The target is a DUF3368 domain-containing protein from Cyanophyceae.

Target sequence: MIVISDTSAITNLASINKLALLPLLYQQVIIPEAVYRELVDIEPPVPGSAEVQAASWLEVKLITNREVVERLQTEVRLDPGESEAIALVLELGADLLLIDERRGRAEADRLGIKITGLLGILVEAKR

Starting nanobody, numbered sequentially along the chain: QVQLVESGGGLVQPGRSLRLSCAASGYDGIPKVMAWYRQAPGKQRELVASIGLLGSTDYADSVKGRFTISRDNGKNTVYLQMNSLKPEDTAVYYCNVRYRDYWGQGTQVTVSS

Predicted starting complex, target first:
């Protein structure tokens, strides 16, 4: 199972101290470089910044198909993290995208990408 | 204080191999992506290969099938096995921990008859 996350799902889980659900449910999660930068290169630190830097279950992967990223940014007007996350799903044939941002979720759905977010993760964890 | 130390460069004939090493120390947290870049005279620095903490790899098209990146997480060390070297591979090779822009000093690789 290949699981990719956008920034929003990580910050939302971190804000409620539930980031540990990600390795519990999915064992490992992949994020694109832009998502990692959004989590660790911001001052003051966003929720989850320190946890993500220390996380052994989190893989960071570089995007190779910049054309898809550019189209999502210019035509769909998604931010860099969302654009790279969706592009990475398409590159890897990922099974699930963790995303809470409305425009990113809508584009992922239009492309046939399976998505979940904070609420879906919490529901799954209760089972 | 983050330090990256590259080694393994040298002068070799075309068709031969070299193995580069880079050890990272002083890094706060776990290095997520370690990479090799190279810069030839008069050229921009370019990504050669990268490797994630859990083993995902990416290669520049020009080295795919010839170069292999690997890492030893216990030593925070990244390696670049360079086979079938060509004169076009002549460059200074730099080790990098991506994010926060930590760079080594570089090691020279020269491929010449």
């Amino acid at each position: 199972m290949i699981v990719i996350s956008d920034t929003s799902a990580i910050t939302n889980l971190a804000s409620i101290n539930k980031l540990a659900l990600l390795p519990l449910l999915y064992q490992q999660v992949i994020i694109p470089e832009a998502v990692y930068r959004e989590l660790v290169d911001i001052e003051p630190p966003v929720p989850g910044s320190a946890e993500v830097q220390a996380a052994s279950w989190l893989e960071v992967k570089l995007i190779t198909n910049r054309e898809v990223v550019e189209r999502l940014q210019t035509e769909v007007r998604l931010d860099p993290g969302e654009s790279e996350a969706i592009a990475l799903v398409l590159e890897l044939g990922a099974d699930l995208l963790l995303i809470d941002e409305r425009r990113g979720r809508a584009e992922a759905d239009r492309l046939g990408i399976k998505i979940t977010g904070l609420l879906g993760i919490l529901v799954e964890a209760k089972r | 204080q983050v330090q990256l130390v590259e080694s393994g460069g040298g002068l070799v004939q075309p068709g031969r191999s070299l193995r580069l090493s880079c050890a990272a120390s002083g890094y706060d947290g776990i290095p997520k992506v370690m990479a090799w870049y190279r810069q030839a005279p008069g050229k921009q620095r370019e990504l050669v290969a990268s490797i994630g903490l859990l083993g995902s790899t990416d290669y520049a098209d020009s080295v795919k099938g010839r170069f292999t990146i690997s890492r030893d997480n216990g030593k925070n060390t990244v390696y670049l096995q360079m086979n079938s070297l060509k004169p076009e591979d002549t460059a200074v090779y730099y080790c990098n921990v991506r994010y926060r822009d930590y760079w080594g000093q570089g090691t020279q690789v020269t491929v010449s008859s």

Every structure and every effect on binding described here is a computed prediction, not a measurement.

## Mutant 1: position 54

The binder's Leu54, in CDR2, rests against target Gln28 and Glu59, and its backbone hydrogen-bonds to Glu59. Is arginine in place of Leu54 an improvement or a regression?

A regression in predicted binding, so the starting design stays. The mutant has no reliable pose, leaving no contacts to explain why.

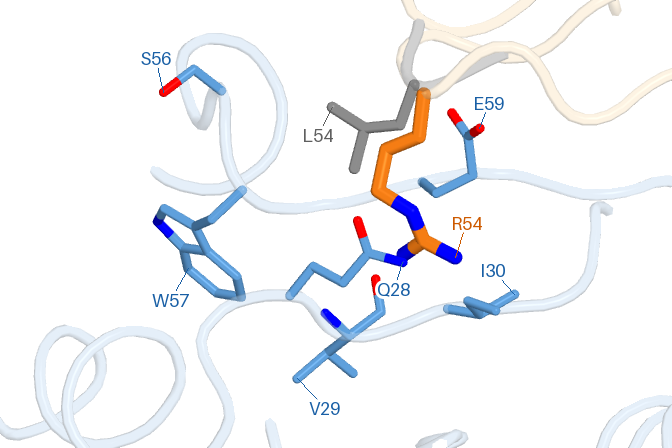
Arginine (orange) in place of Leu54 (gray), overlaid on the earlier pose, with target residues including Gln28 and Glu59 in blue. In every panel, a dashed line is a polar contact in that particular model; the text follows the consensus of the predictions, so the two can differ.

## Mutant 2: position 33

In the binder's CDR1, Val33 touches target Val60. How would you rate leucine in place of Val33?

Most likely beneficial, by prediction, and this becomes the best design so far. Leu33 reaches both Val60 and Leu62 of the target, while binder Leu54 picks up target Trp57. The longer side chain probably covers the hydrophobic patch more fully.

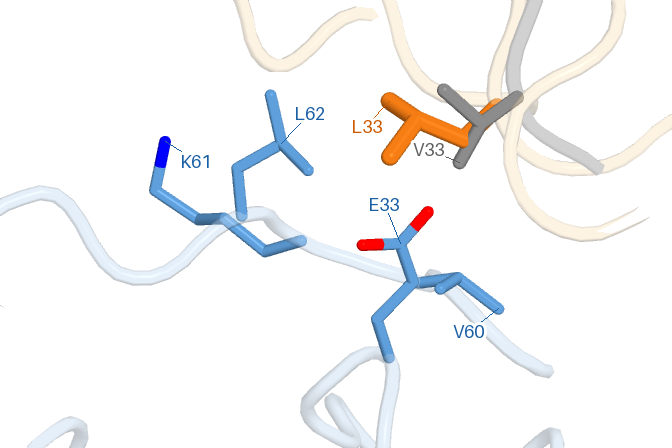
Leucine in place of Val33, beside target Val60 and Leu62.

## Mutant 3: position 54

Binder Leu54 now touches target Gln28, Trp57 and Glu59. Here, is arginine in place of Leu54 enhancing, neutral or detrimental?

Detrimental to predicted affinity, so leucine stays. Arginine adds hydrogen bonds to target Gln28 and the backbone of target Ser56. However, binder Ile30 loses its contacts and binder Arg98 sits near the like charge of target Arg37, which may outweigh the gains.

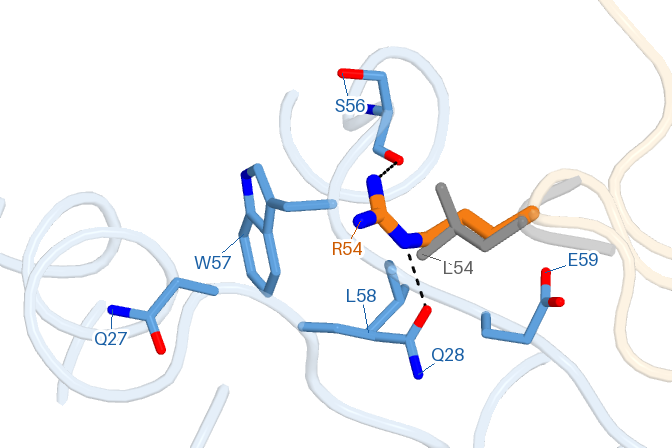
Arginine in place of Leu54, beside target Gln28, Ser56, Trp57 and Glu59.

## Mutant 4: position 56

Consider lysine in place of Ser56, a CDR2 residue that hydrogen-bonds to target Glu59. Does it raise, lower or preserve binding?

It lowers predicted binding and is dropped. Lysine might seem a natural partner for glutamate, but the binder sits differently and Lys56 finds no lasting contact. Losing serine's hydrogen bonds may be the cost.

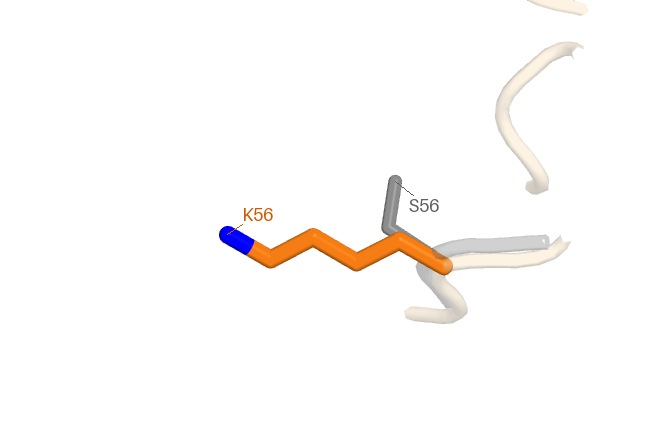
Lysine in place of Ser56, with the old binder overlaid on the new pose.

## Mutant 5: positions 52, 54 and 57

Take aspartate in place of Gly52, arginine in place of Leu54 and alanine in place of Thr57, all in CDR2. Gly52 grazes target Glu59 and Val60, Leu54 touches target Gln28, Trp57 and Glu59, and Thr57 brushes target Lys61. Improvement or regression?

A large predicted improvement, and all three edits carry forward. The pose shifts, and binder Ile30 loses its contacts. Asp52 forms a salt bridge with target Lys61 and a hydrogen bond to the backbone of target Leu62, while Arg54 pairs with target Glu59. Ala57 only skims Leu62.

Matching the strand's two charges probably helps, though no single edit can take the credit. Arginine alone fares worse twice, so any value it has seems to depend on its companions.

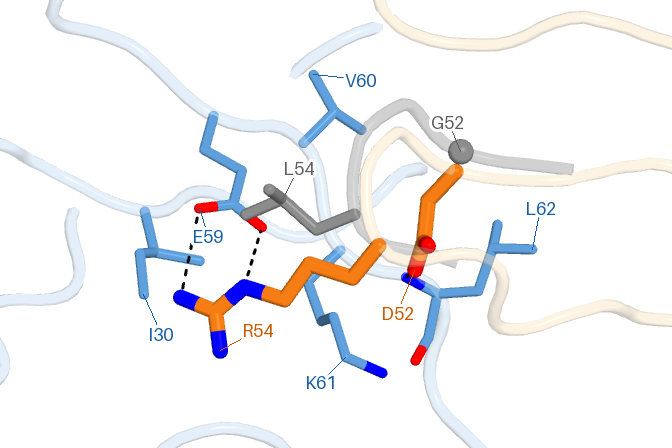
Arginine in place of Leu54 and aspartate in place of Gly52, near target Glu59, Lys61 and Leu62, with the old binder overlaid on the new pose.

## Mutant 6: positions 33, 98 and 100

Binder Leu33 now lies against target Glu33, Val60 and Leu62. In CDR3, Arg98 pairs with target Glu33, and Arg100 hydrogen-bonds to target Gln53. How do you rate tyrosine in place of Leu33, lysine in place of Arg98 and phenylalanine in place of Arg100?

Most likely very harmful: predicted binding falls steeply, and none is kept. No dependable pose emerges, and this mutant alone cannot separate the three effects.

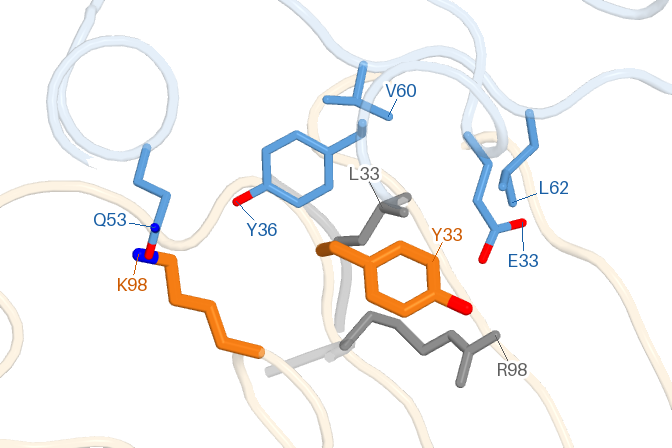
Tyrosine in place of Leu33 and lysine in place of Arg98, overlaid on the earlier pose near target Glu33 and Val60.

## Mutant 7: position 33

How would you classify tyrosine in place of Leu33 alone, facing that same target patch?

Strongly detrimental in the prediction, with no settled pose, so leucine stays. This edit could by itself account for the previous result. The ring is probably too bulky for the space leucine fills.

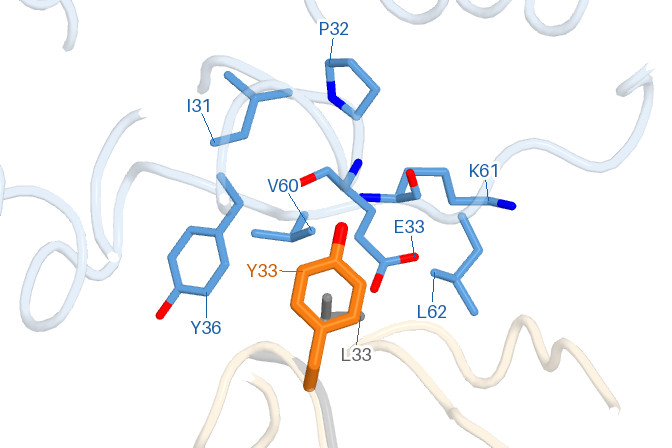
Tyrosine in place of Leu33, overlaid on the earlier pose near target Glu33, Val60 and Leu62.

## Mutant 8: positions 27, 52 and 99

Consider serine in place of Tyr27, leucine in place of Asp52 and histidine in place of Tyr99. Tyr27, in CDR1, grazes target Gln53, and Asp52 holds target Lys61 and Leu62. Tyr99, in CDR3, hydrogen-bonds to target Glu33 and lies along target Tyr36, Arg37, Val40 and Asp41. Does binding rise, fall or hold?

Predicted binding falls sharply, and the edits are dropped. The pose is uncertain, plausibly because two well-connected residues change together.

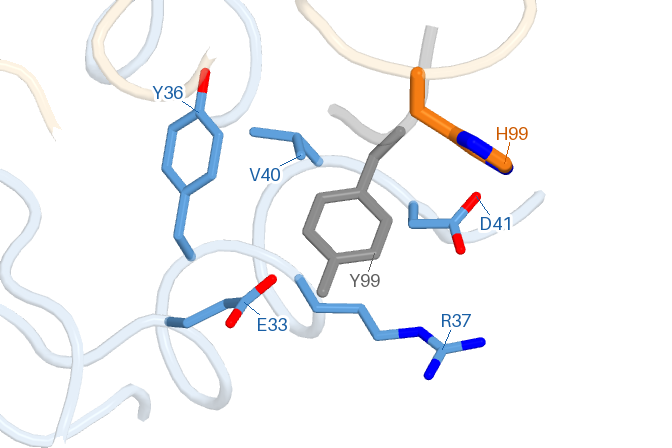
Histidine in place of Tyr99, overlaid on the earlier pose near target Glu33, Tyr36 and Arg37.

## Mutant 9: position 57

Binder Ala57 hardly reaches target Leu62. Does valine in place of Ala57 improve on the best design so far, or set it back?

It is a large predicted setback, so alanine stays. Valine makes the same faint contact, so the contacts do not explain the loss.

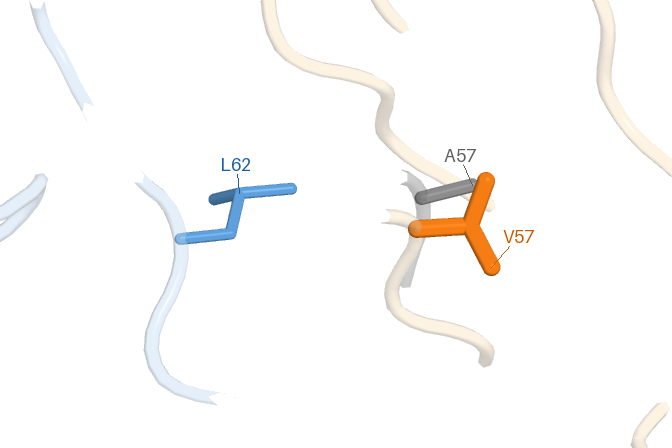
Valine in place of Ala57, beside target Leu62.

## Mutant 10: positions 57, 99 and 100

The binder's Ala57 skims target Leu62, its Tyr99 covers the helix around target Tyr36, and its Arg100 bonds to target Gln53. How would you rate histidine in place of Ala57, serine in place of Tyr99 and tyrosine in place of Arg100?

Very harmful, by prediction, and all are discarded. There is no trustworthy pose. Losing Tyr99's broad ring is one plausible cause, though either other edit could contribute.

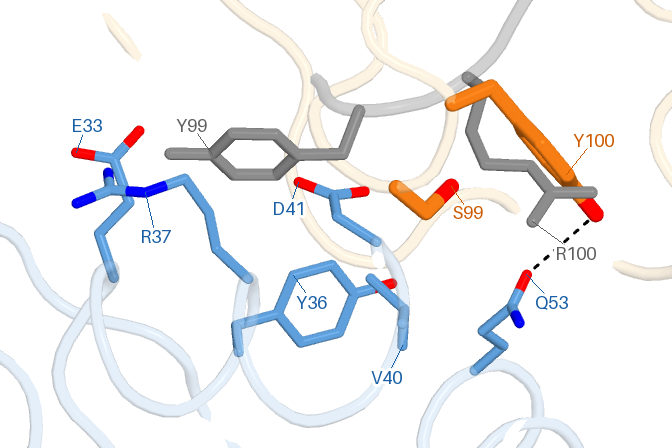
Serine in place of Tyr99 and tyrosine in place of Arg100, near target Glu33, Tyr36 and Gln53.

## Mutant 11: positions 33, 50 and 51

Binder Leu33 covers target Val60 and Leu62, while CDR2's Ser50 and Ile51 just brush Leu62. Are glycine in place of Leu33, asparagine in place of Ser50 and threonine in place of Ile51 enhancing, neutral or detrimental?

Strongly detrimental to computed affinity, and none survives. The pose is unresolved. Glycine removes the hydrophobic side chain altogether, a likely but unisolated cause.

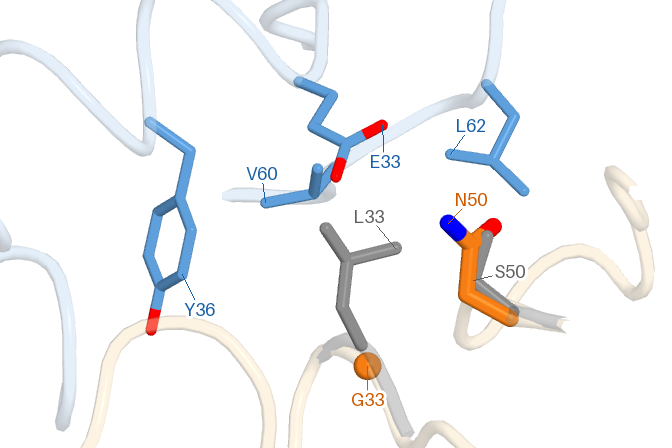
Glycine in place of Leu33 and asparagine in place of Ser50, overlaid on the earlier pose near target Val60 and Leu62.

## Mutant 12: position 32

CDR1's Lys32 lies against target Tyr36, Gln53 and Val60 and hydrogen-bonds to the target backbone at Ala55 and Leu58. Does tryptophan in place of Lys32 raise, lower or preserve binding?

It greatly lowers predicted binding, leaving no clear pose, so lysine stays. A broad, rigid ring probably cannot follow lysine's slender path to those backbone oxygens.

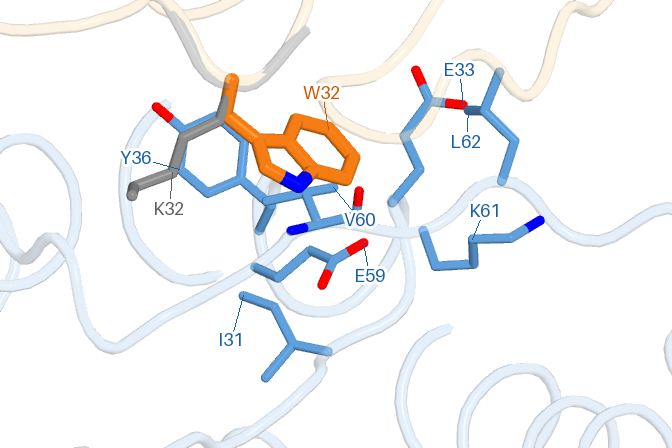
Tryptophan in place of Lys32, overlaid on the earlier pose near target Tyr36 and Val60.

## Mutant 13: position 32

With the same contacts at stake, is a smaller ring, phenylalanine in place of Lys32, an improvement or a regression?

A large predicted regression, again without a reliable pose, and lysine remains. Phenylalanine's side chain donates no hydrogen bonds, which suggests that hydrophobic contact alone is not enough here.

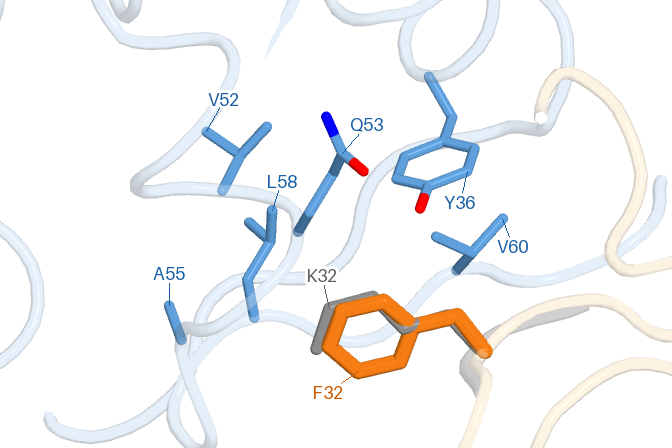
Phenylalanine in place of Lys32, overlaid on the earlier pose near target Tyr36, Ala55 and Leu58.

## Mutant 14: position 52

Binder Asp52 pairs with target Lys61 and bonds to the backbone of target Leu62. How do you rate isoleucine in place of Asp52?

Most likely very harmful, as modelled, so aspartate stays. Isoleucine touches target Val60 and Leu62 but makes neither polar bond. Binder Leu33 also loses Leu62, and binder Ser56 loses its hydrogen bond to Lys61, suggesting that aspartate helps seat its neighbours.

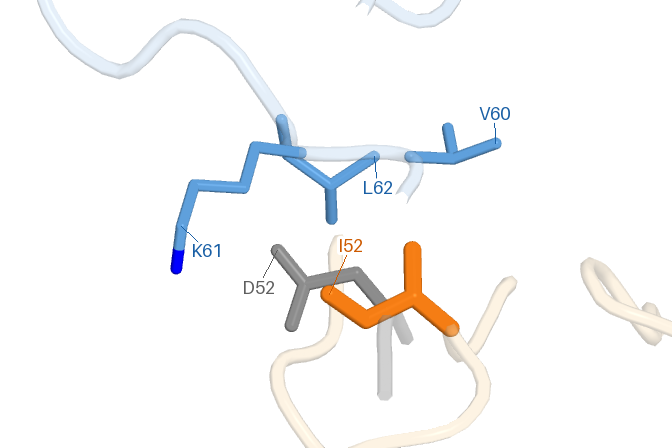
Isoleucine in place of Asp52, beside target Val60, Lys61 and Leu62.

## Mutant 15: positions 52, 58 and 99

The binder's Asp52 holds target Lys61, its Asp58 in CDR2 grazes target Leu62, and its Tyr99 covers the target helix. How would you classify glutamate in place of Asp52, alanine in place of Asp58 and methionine in place of Tyr99?

Strongly detrimental in the prediction, with no convincing pose, and all are dropped. Glutamate keeps the charge but may be too long, and methionine lacks tyrosine's ring and hydroxyl. The three effects cannot be separated.

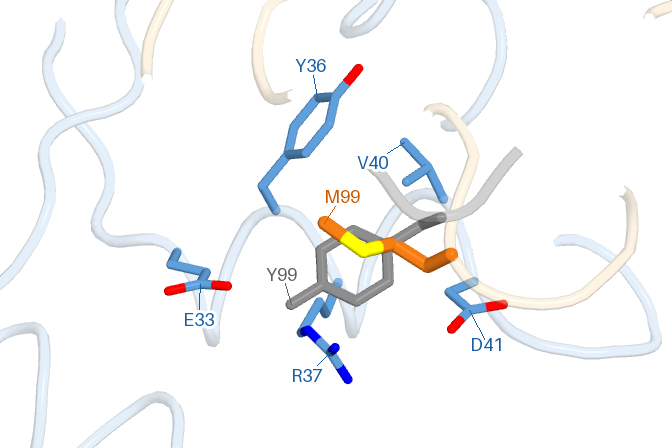
Methionine in place of Tyr99, near target Glu33, Tyr36 and Arg37.

## Mutant 16: position 33

Consider proline in place of Leu33, which touches target Glu33, Val60 and Leu62. Does binding rise, fall or hold?

Modelled binding falls steeply and the pose is undefined, so leucine stays. Proline probably falls short of the patch and may distort the binder's backbone.

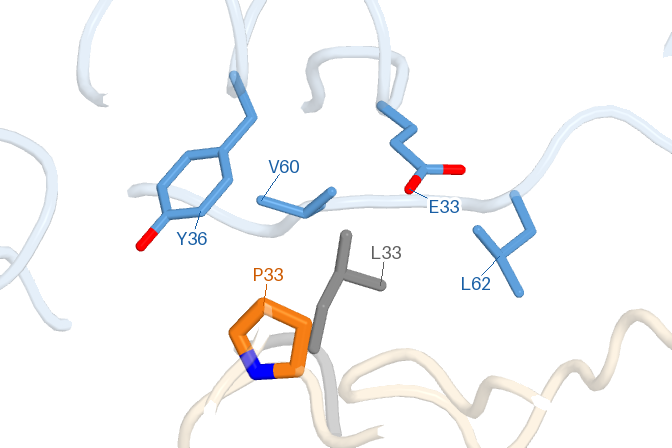
Proline in place of Leu33, overlaid on the earlier pose near target Val60 and Leu62.

## Mutant 17: positions 33, 51 and 54

The binder's Leu33 covers that same patch, its Ile51 brushes target Leu62, and its Arg54 pairs with target Glu59. Do glutamate in place of Leu33, leucine in place of Ile51 and glutamine in place of Arg54 bring improvement or regression?

A large predicted regression, and none is retained. No firm pose appears. Possible causes are a negative charge beside target Glu33 and the hydrophobic patch, and the loss of Arg54's salt bridge.

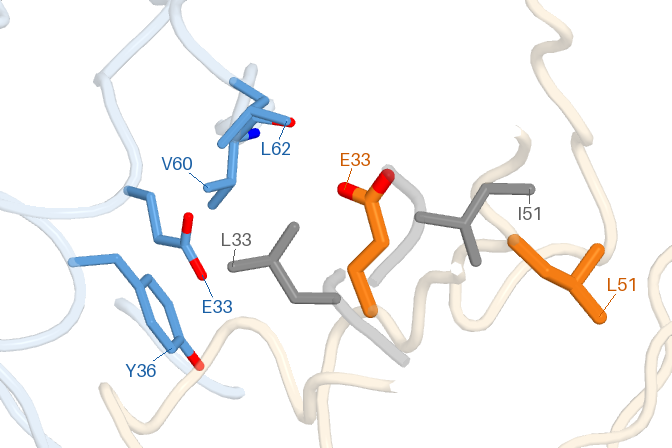
Glutamate in place of Leu33 and leucine in place of Ile51, near target Glu33, Val60 and Leu62.

## Mutant 18: position 56

Since the pose shifted, binder Ser56 hydrogen-bonds to target Lys61. How would you rate aspartate in place of Ser56?

Most likely beneficial, by prediction, and this becomes the best design so far. The hydrogen bond gives way to a salt bridge. Lys61 now meets two binder aspartates, 52 and 56, which probably complement its charge better.

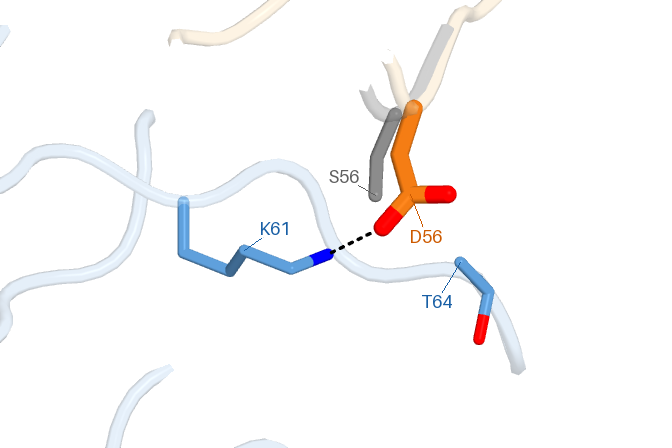
Aspartate in place of Ser56, beside target Lys61 and Thr64.

## Mutant 19: position 52

With binder Asp52 and Asp56 sharing target Lys61, is isoleucine in place of Asp52 enhancing, neutral or detrimental?

Strongly detrimental to predicted affinity, so Asp52 stays. Isoleucine again touches target Val60 and Leu62, but binder Asp56 loses its salt bridge, binder Arg54 loses Lys61, and binder Leu33 loses Leu62. The second aspartate apparently depends on the first.

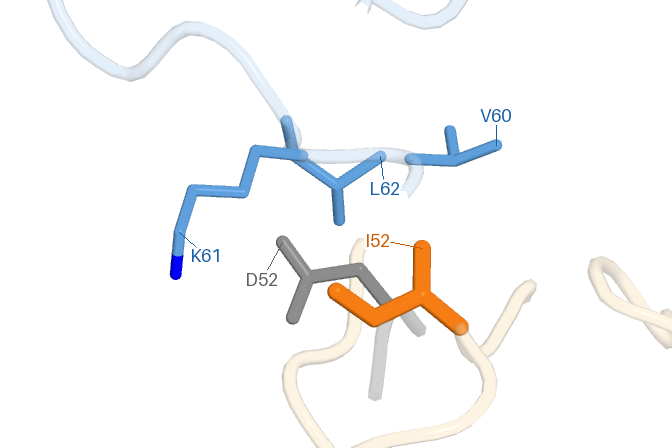
Isoleucine in place of Asp52, beside target Val60, Lys61 and Leu62.

## What does this target want?

The best design overall is mutant 18, predicted to bind far better than the start. It carries Leu33, Asp52, Arg54, Asp56 and Ala57.

Final sequence: QVQLVESGGGLVQPGRSLRLSCAASGYDGIPKLMAWYRQAPGKQRELVASIDLRGDADYADSVKGRFTISRDNGKNTVYLQMNSLKPEDTAVYYCNVRYRDYWGQGTQVTVSS

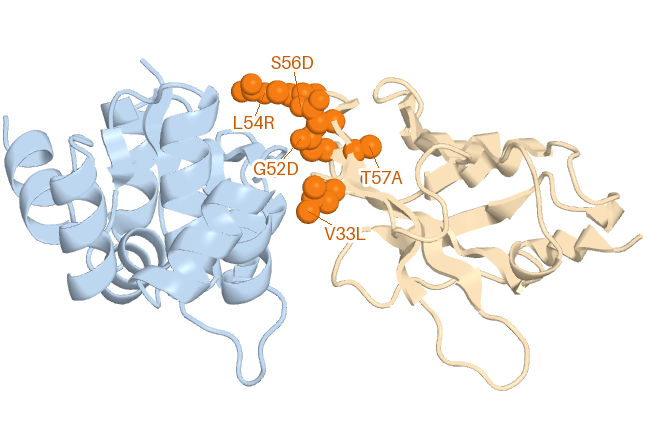
The whole final complex, with the target pale blue, the binder pale orange and side chains that differ from the start as orange spheres.

The predictions favor a CDR2 that matches the charges on the target strand: Asp52 and Asp56 for target Lys61, and Arg54 for target Glu59. That arginine is favored only in the company of Asp52 and Ala57. In CDR1, they favor slender Lys32 reaching the target backbone, and medium-sized, hydrophobic Leu33 over target Val60 and Leu62.

In CDR3, aromatic Tyr99 lies along the target helix, Arg98 pairs with target Glu33, and Arg100 bonds to target Gln53. These are never edited alone, so their individual importance is less certain.

The predictions argue against aromatic rings at binder position 32, tyrosine or proline at 33, a hydrophobic replacement for Asp52, lysine at 56 and valine at 57.